Researcher: The target is a bacterial YdeI/OmpD-associated family protein: MGKTGSKLKRERQPMPAFVEKALRKSDLFADYRSRPEYQQNDYLGWINQAKKQETKEKRLQQMLEELEKGGVYMKMSHPASAKQ

The starting nanobody, numbered sequentially along its chain, is: DVQLVESGGGSVQAGGSLRLSCAASGKTSRIFAMGWFRQAPGKEREGVAAGNIFFGFTYYADSVKGRFTVSLDNAENTVYLQMNSLKPEDTALYYCAAIRYGRLDGLKPSSATYWGQGTQVTVSS

Modeller: All structures and binding changes here are computed predictions, with no measurement to confirm them.

Researcher: What does Y59H+Y101H do in the first round?

Modeller: Predicted binding is weaker, so the starting sequence remains the parent. The binder's Tyr59 hydrogen-bonds to target Glu57, while its Tyr101 lies across target Gln61, Leu64, Glu65 and Glu68, hydrogen-bonding to the last. The variant has no reliable pose. Histidine is shorter and may miss those partners, but either mutation could be responsible.

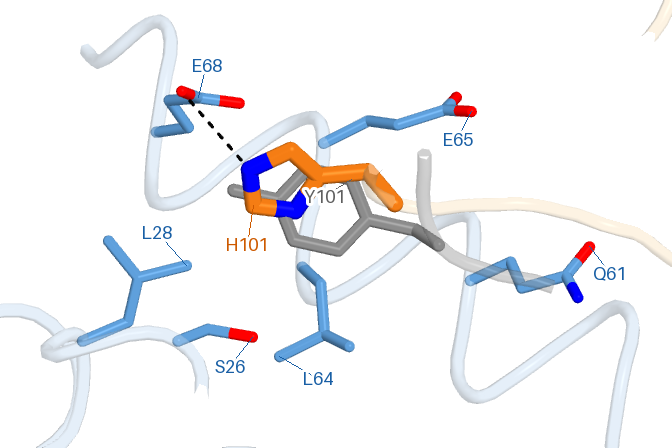
Y101H near target Gln61, Leu64, Glu65 and Glu68, with the old side chain gray, the new one orange and target residues blue. In every panel, a dashed line is a polar contact in that particular model; the text goes by what most predictions agree on, which may be fewer bonds.

Researcher: How about F54Y+F55L+R103K?

Modeller: It comes out far ahead in the prediction and becomes the parent sequence. In CDR2, Tyr54 keeps phenylalanine's contacts with target Lys21, Ala22 and Lys25. Binder Leu55 retains target Phe18 and Glu57, exchanging Gln53 for Lys56 and Leu60. In CDR3, Arg103 touches target Glu57 but sits near the positive Lys58, whereas Lys103 makes a backbone hydrogen bond to target Gln61. Better hydrophobic fit and less repulsion are plausible reasons, though the mutations share the credit.

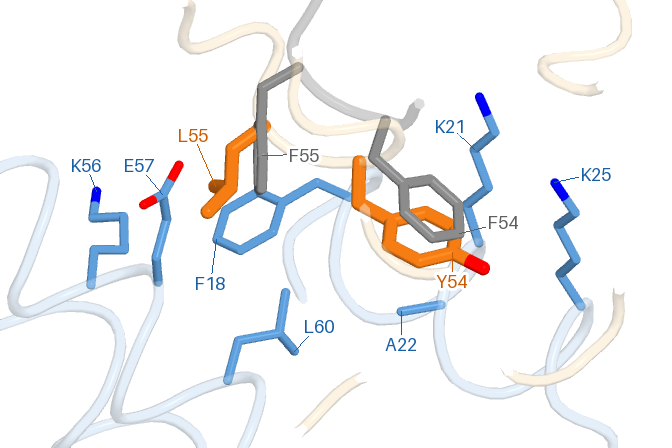
F54Y+F55L with target Phe18, Lys21, Ala22, Lys25, Lys56, Glu57 and Leu60.

Researcher: And Y54F+L55F+Y101P?

Modeller: Predicted binding is much weaker. The returning phenylalanines keep the existing contacts, but binder Pro101 reaches only target Leu64, and binder Arg30 loses its salt bridge to target Glu68. Proline lacks tyrosine's reach and constrains the backbone, which could explain the loss, although the reversions may contribute.

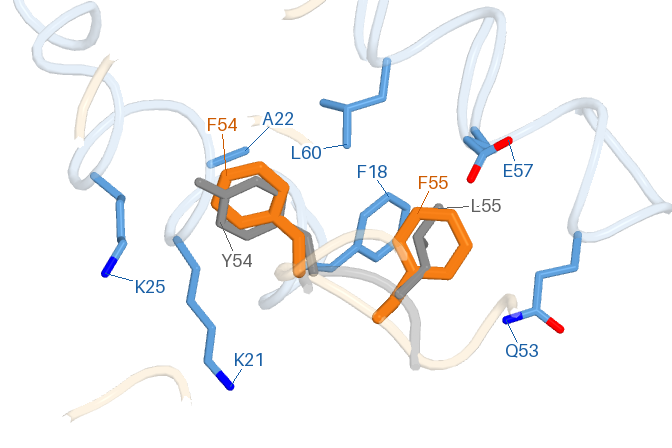
L55F+Y54F with target Phe18, Lys21, Ala22, Lys25, Gln53, Glu57 and Leu60.

Researcher: What happens with S29T+L55G+G102D?

Modeller: This falls far behind in the prediction, without a dependable pose. In the parent sequence, Ser29 touches target Ser26, Leu55 rests against target Phe18 and Leu60, and the Gly102 backbone hydrogen-bonds to target Gln61. Glycine removes Leu55's hydrophobic side chain, while aspartate brings negative charge toward an acidic helix. Either could be costly.

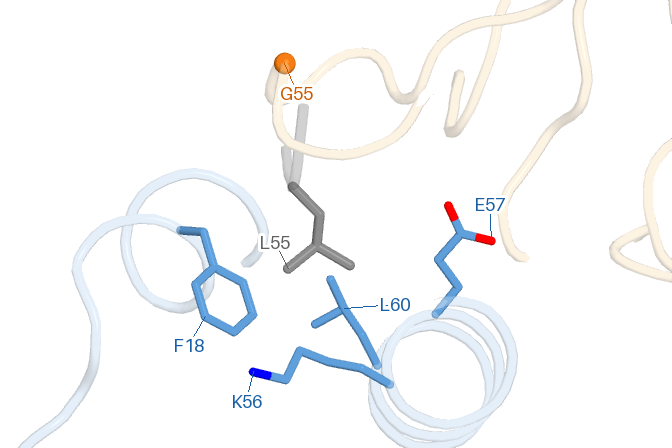
L55G overlaid on the parent's pose, with target Phe18, Lys56, Glu57 and Leu60.

Researcher: Next is R30T+F32Y, both in CDR1.

Modeller: The pair is expected to hurt. Binder Thr30 only grazes target Glu68, where arginine forms a salt bridge. Binder Tyr32 keeps phenylalanine's contacts with target Glu57, Leu60, Gln61 and Leu64 and adds a hydrogen bond to Glu57. However, binder Asn52 loses its own bond to that glutamate, so the new hydroxyl may merely displace an existing partner.

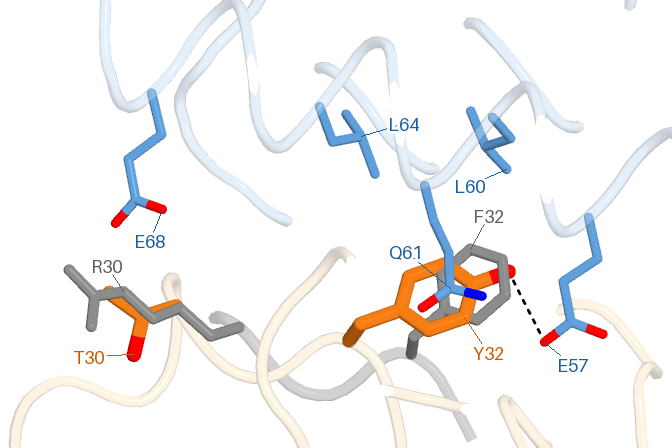
F32Y+R30T with target Glu57, Leu60, Gln61, Leu64 and Glu68.

Researcher: What about F32Y+T58Y+G102S?

Modeller: Predicted binding drops sharply, and no pose can be trusted. Binder Thr58 has no consistent target contact to lose. The other mutations add a hydroxyl beside the target's leucines and a side chain where the binder's backbone meets target Gln61. Crowding is possible, but unproven.

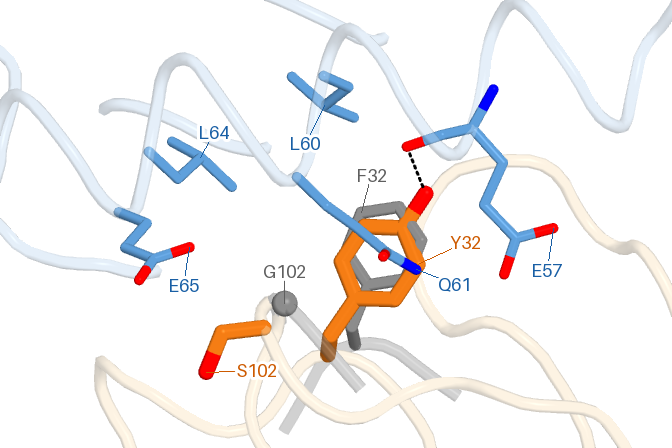
F32Y+G102S with target Glu57, Leu60, Gln61, Leu64 and Glu65.

Researcher: How does F32L+Y54F fare?

Modeller: It ends up far behind in the prediction. Binder Leu32 touches only target Gln61, giving up Glu57, Leu60 and Leu64, and binder Leu55 also slips off Leu60. Phe54 keeps tyrosine's contacts. That points toward leucine underfilling position 32, although the missing hydroxyl at 54 could matter too.

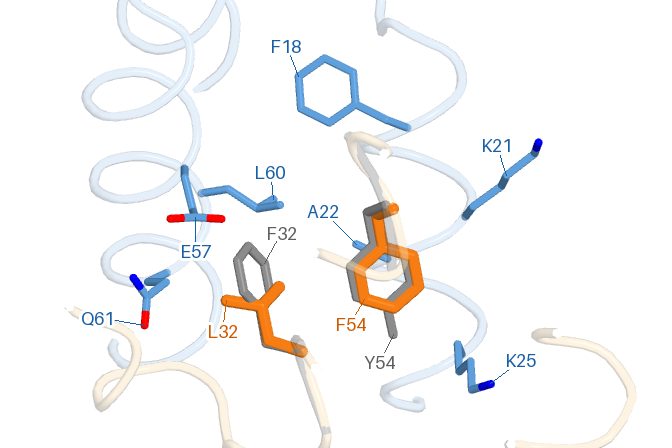
Y54F+F32L with target Phe18, Lys21, Ala22, Lys25, Glu57, Leu60 and Gln61.

Researcher: What does L104F do alone?

Modeller: Predicted binding is stronger, and Phe104 joins the parent sequence. Like leucine, this CDR3 residue leans on target Glu57 and hydrogen-bonds through its backbone to target Gln61. Binder Arg100 gains a salt bridge to target Glu65, while binder Leu55 loses touch with target Leu60. The broader ring may cover the glutamate's carbon stem better or settle the loop.

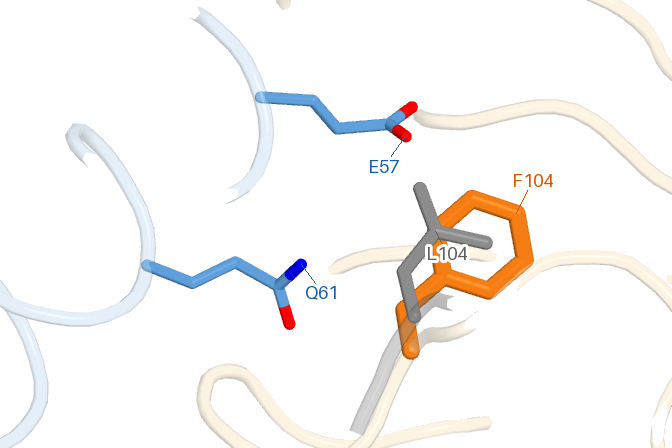
L104F with target Glu57 and Gln61.

Researcher: Then Y54M+Y59R+F104H?

Modeller: That is expected to hurt badly. Binder Met54 trades target Lys21 for Leu60. Binder Arg59 replaces tyrosine's hydrogen bond with salt bridges to target Glu54 and Glu57. Binder His104 touches target Lys58, abandoning Glu57 and the backbone bond to Gln61. The new charge pairs apparently cannot compensate for the lost contacts.

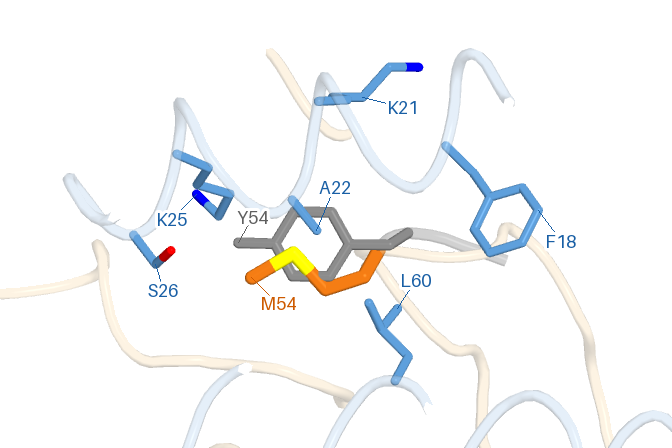
Y54M with target Phe18, Lys21, Ala22, Lys25, Ser26 and Leu60.

Researcher: Where does F32Y+Y101P+F104D land?

Modeller: Far behind in the prediction, with no credible pose. It alters the binder rings that cover the target from Glu57 to Glu68. Proline removes the long side chain at 101, and aspartate at 104 would probably face the like charge of target Glu57. Their separate costs are unknown.

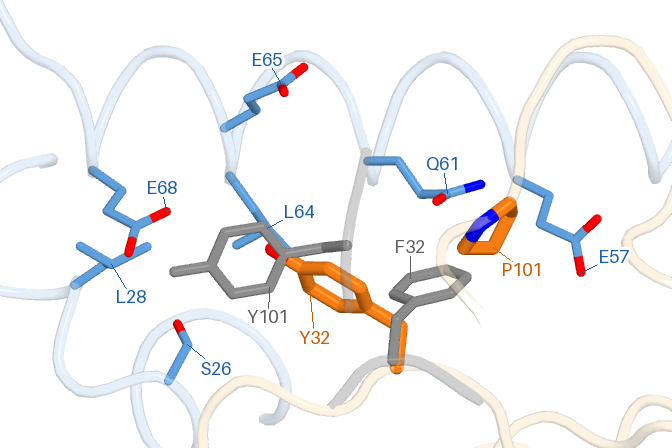
Y101P+F32Y overlaid on the parent's pose, with target Ser26, Leu28, Glu57, Gln61, Leu64, Glu65 and Glu68.

Researcher: And Y54E by itself?

Modeller: Predicted binding is much weaker. Binder Glu54 forms salt bridges with target Lys21 and Lys25, but leaves Ala22, and the pose shifts. Binder Ser29, Arg30 and Phe32 lose their respective contacts with target Ser26, Glu68 and Leu60. I infer that a ring lying along the lysines' carbon stems suits this patch better than a charge meeting their tips.

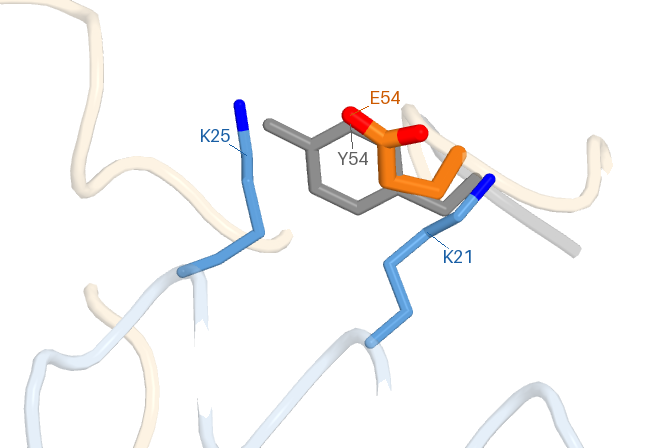
Y54E with target Lys21 and Lys25, the old binder overlaid on the new pose.

Researcher: What is the result for N52K+Y54W+Y101F?

Modeller: A large loss of predicted binding, with the pose left uncertain. Lysine replaces the binder's short hydrogen-bond partner for target Glu57, and tryptophan enlarges the ring beside target Ala22. Phenylalanine removes the hydroxyl that probably bonds to target Glu68. Any of these could contribute.

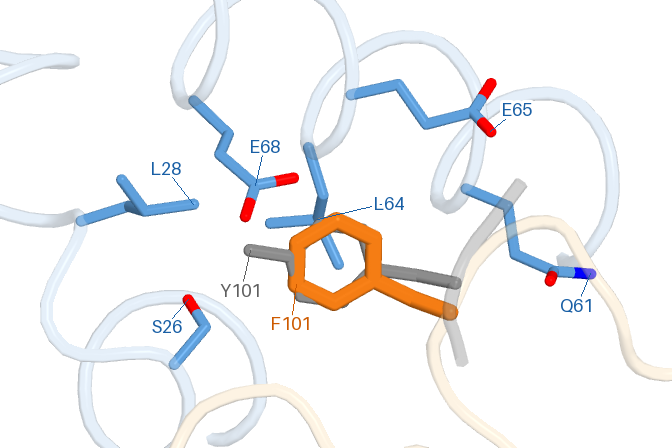
Y101F with target Ser26, Leu28, Gln61, Leu64, Glu65 and Glu68.

Researcher: How about Y59W?

Modeller: It is expected to hurt greatly. Binder Tyr59 both touches and hydrogen-bonds to target Glu57, whereas tryptophan makes no lasting target contact. Binder Arg100 also loses its bridge to target Glu65. Tyrosine's particular shape and hydroxyl placement seem to matter more than aromatic bulk.

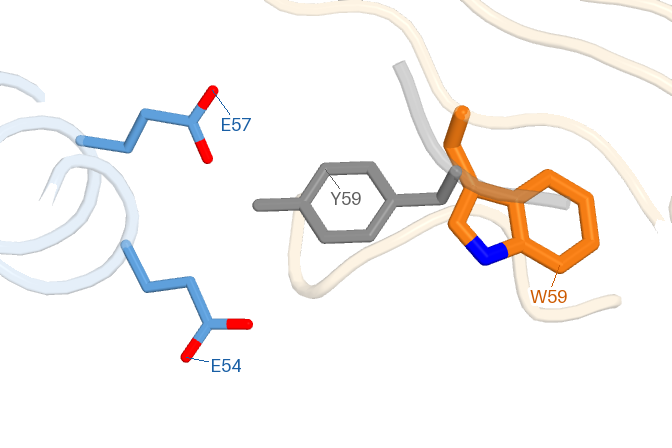
Y59W with target Glu54 and Glu57.

Researcher: What does F57R change?

Modeller: Predicted binding is about the same, so the parent sequence stays. Binder Phe57 rests on target Gln53 and Glu57, while arginine rests on Gln53 and Glu54. No salt bridge appears despite the neighboring acids, and the position seems not to need a ring.

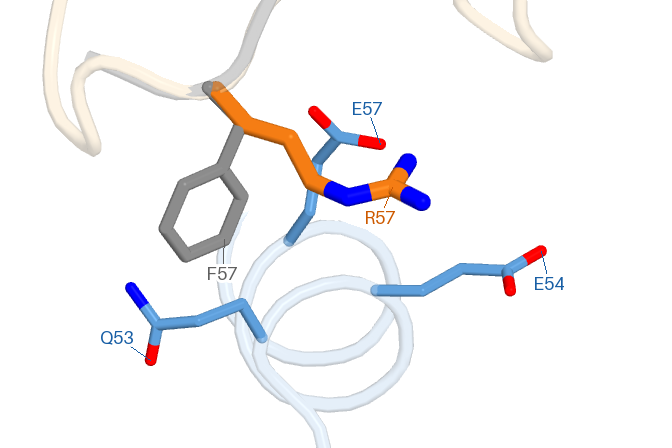
F57R with target Gln53, Glu54 and Glu57.

Researcher: And F32W?

Modeller: It trails far behind in the prediction. Binder Trp32 keeps target Leu60, Gln61 and Leu64 and also reaches Glu57. Yet binder Phe57 and Tyr59 stop pressing against that glutamate, and Arg100 loses its bridge to target Glu65. The larger ring may gain its contact at its neighbors' expense.

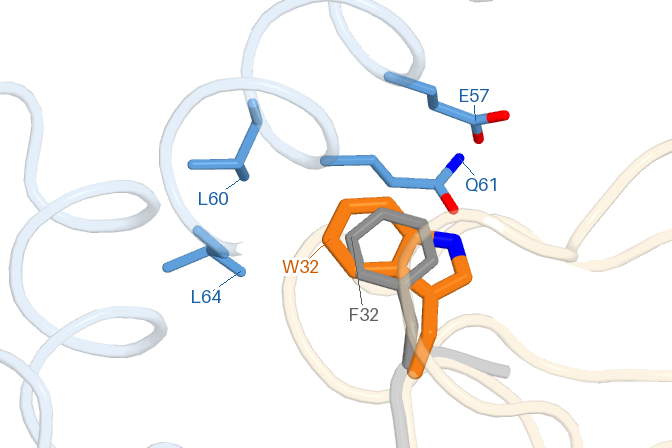
F32W with target Glu57, Leu60, Gln61 and Leu64.

Researcher: What comes of N52S+F57L?

Modeller: The pair is expected to help, and both enter the parent sequence. Binder Ser52 preserves asparagine's hydrogen bond to target Glu57, and binder Leu57 adds target Glu54 to Gln53 and Glu57. Binder Tyr59 shifts its packing toward Glu54, and Ser29 gains a backbone bond to target Ser26. Smaller side chains may let CDR2 sit more snugly. Binder Arg100's bridge to target Glu65 disappears, so it seems dispensable.

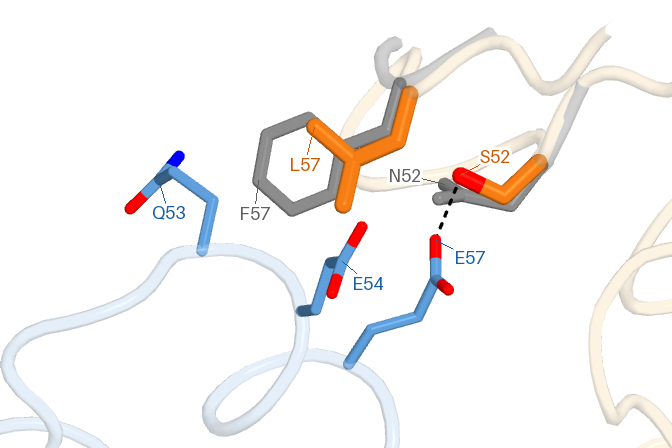
F57L+N52S with target Gln53, Glu54 and Glu57.

Researcher: What about R30N?

Modeller: The prediction is essentially level, and Arg30 stays. Asparagine gives up the salt bridge to target Glu68, and binder Ser29 loses its backbone bond to target Ser26. Those contacts apparently add little, which suggests that F32Y may account for the earlier R30T+F32Y loss.

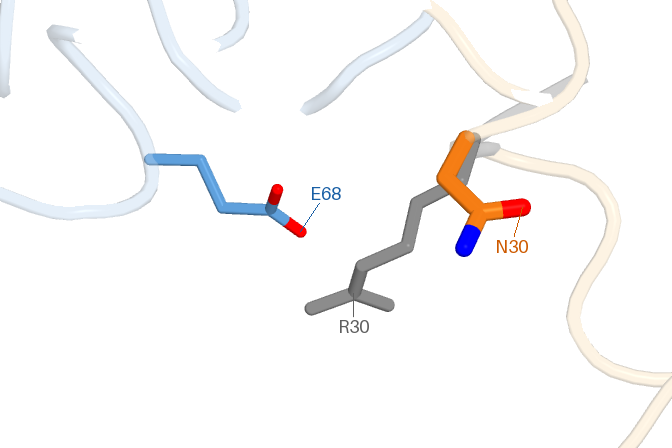
R30N with target Glu68.

Researcher: How does S52N+D105G compare?

Modeller: Predicted binding is weaker. Binder Asn52 still hydrogen-bonds to target Glu57, but binder Tyr59's packing moves back from Glu54 to Glu57. Binder Asp105 only brushes target Lys58, and glycine makes no regular contact. Serine may fit better, or glycine may loosen CDR3, and these small contact changes cannot settle which.

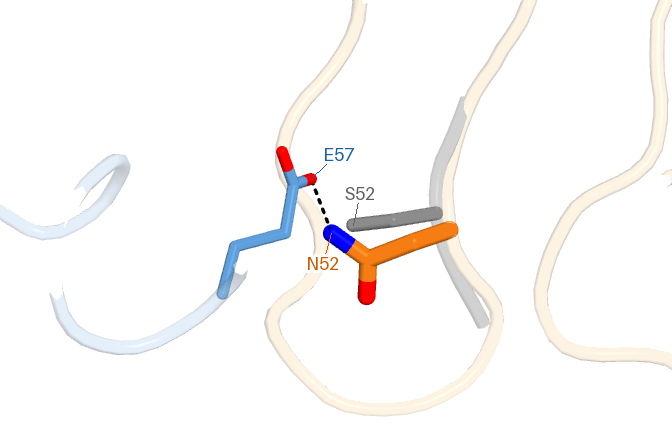
S52N with target Glu57.

Researcher: And S29K?

Modeller: There is no appreciable change in predicted binding, so it is not kept. Binder Lys29 retains serine's contacts with target Ser26 and adds a salt bridge to Asp27 in a target loop. Exposed charge pairs often gain little, because water already satisfies both partners.

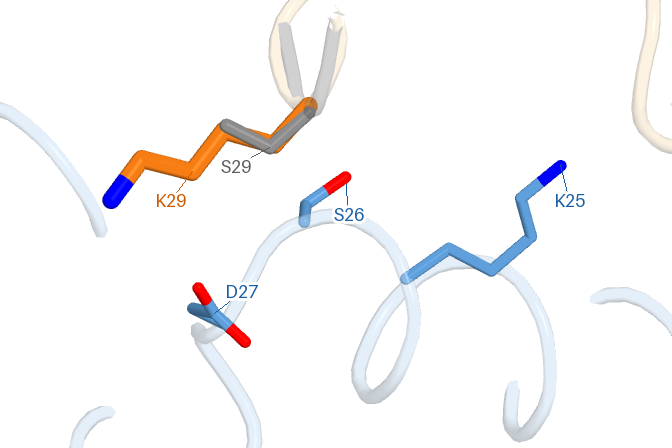
S29K with target Lys25, Ser26 and Asp27.

Researcher: Which design is best overall?

Modeller: The one carrying N52S+F54Y+F55L+F57L+R103K+L104F, which has a confidently modelled interface and much stronger predicted binding than the start: DVQLVESGGGSVQAGGSLRLSCAASGKTSRIFAMGWFRQAPGKEREGVAAGSIYLGLTYYADSVKGRFTVSLDNAENTVYLQMNSLKPEDTALYYCAAIRYGKFDGLKPSSATYWGQGTQVTVSS

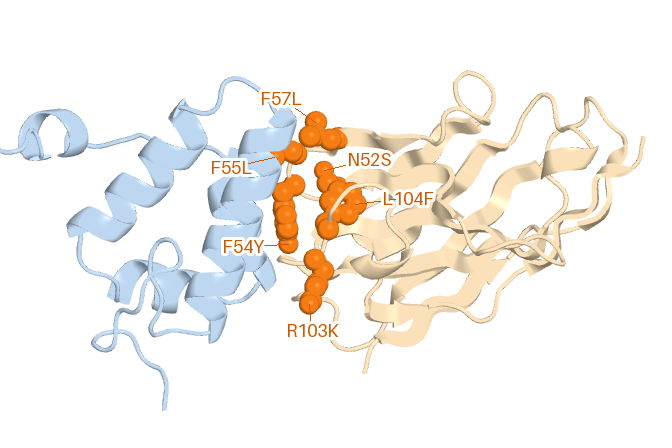
The final complex, with the target pale blue, the binder pale orange and side chains that differ from the start as orange spheres.

Researcher: What does this target want from a binder?

Modeller: The predictions favor closely fitted coverage of its helices. On the binder, that means Phe32 over target Leu60 and Leu64, Tyr54 along target Lys21, Ala22 and Lys25, and Leu55 against target Phe18. Tyr101 spans target Gln61 to Glu68. Around target Glu57, they favor hydrogen bonds from binder Ser52 and Tyr59, with packing from Leu57 and Phe104. The backbone of binder residues 102 to 104 holds target Gln61. Support for several of these choices, including Lys103, comes only from combined mutations.

They disfavor tryptophan at binder positions 32 and 59 and glutamate at 54, and every variant replacing Tyr101 or Gly102 falls behind, though always alongside other mutations. Binder positions 29, 30 and 57 are more tolerant. Avoid trading a well-fitted ring for a salt bridge, since no round that does so improves predicted binding.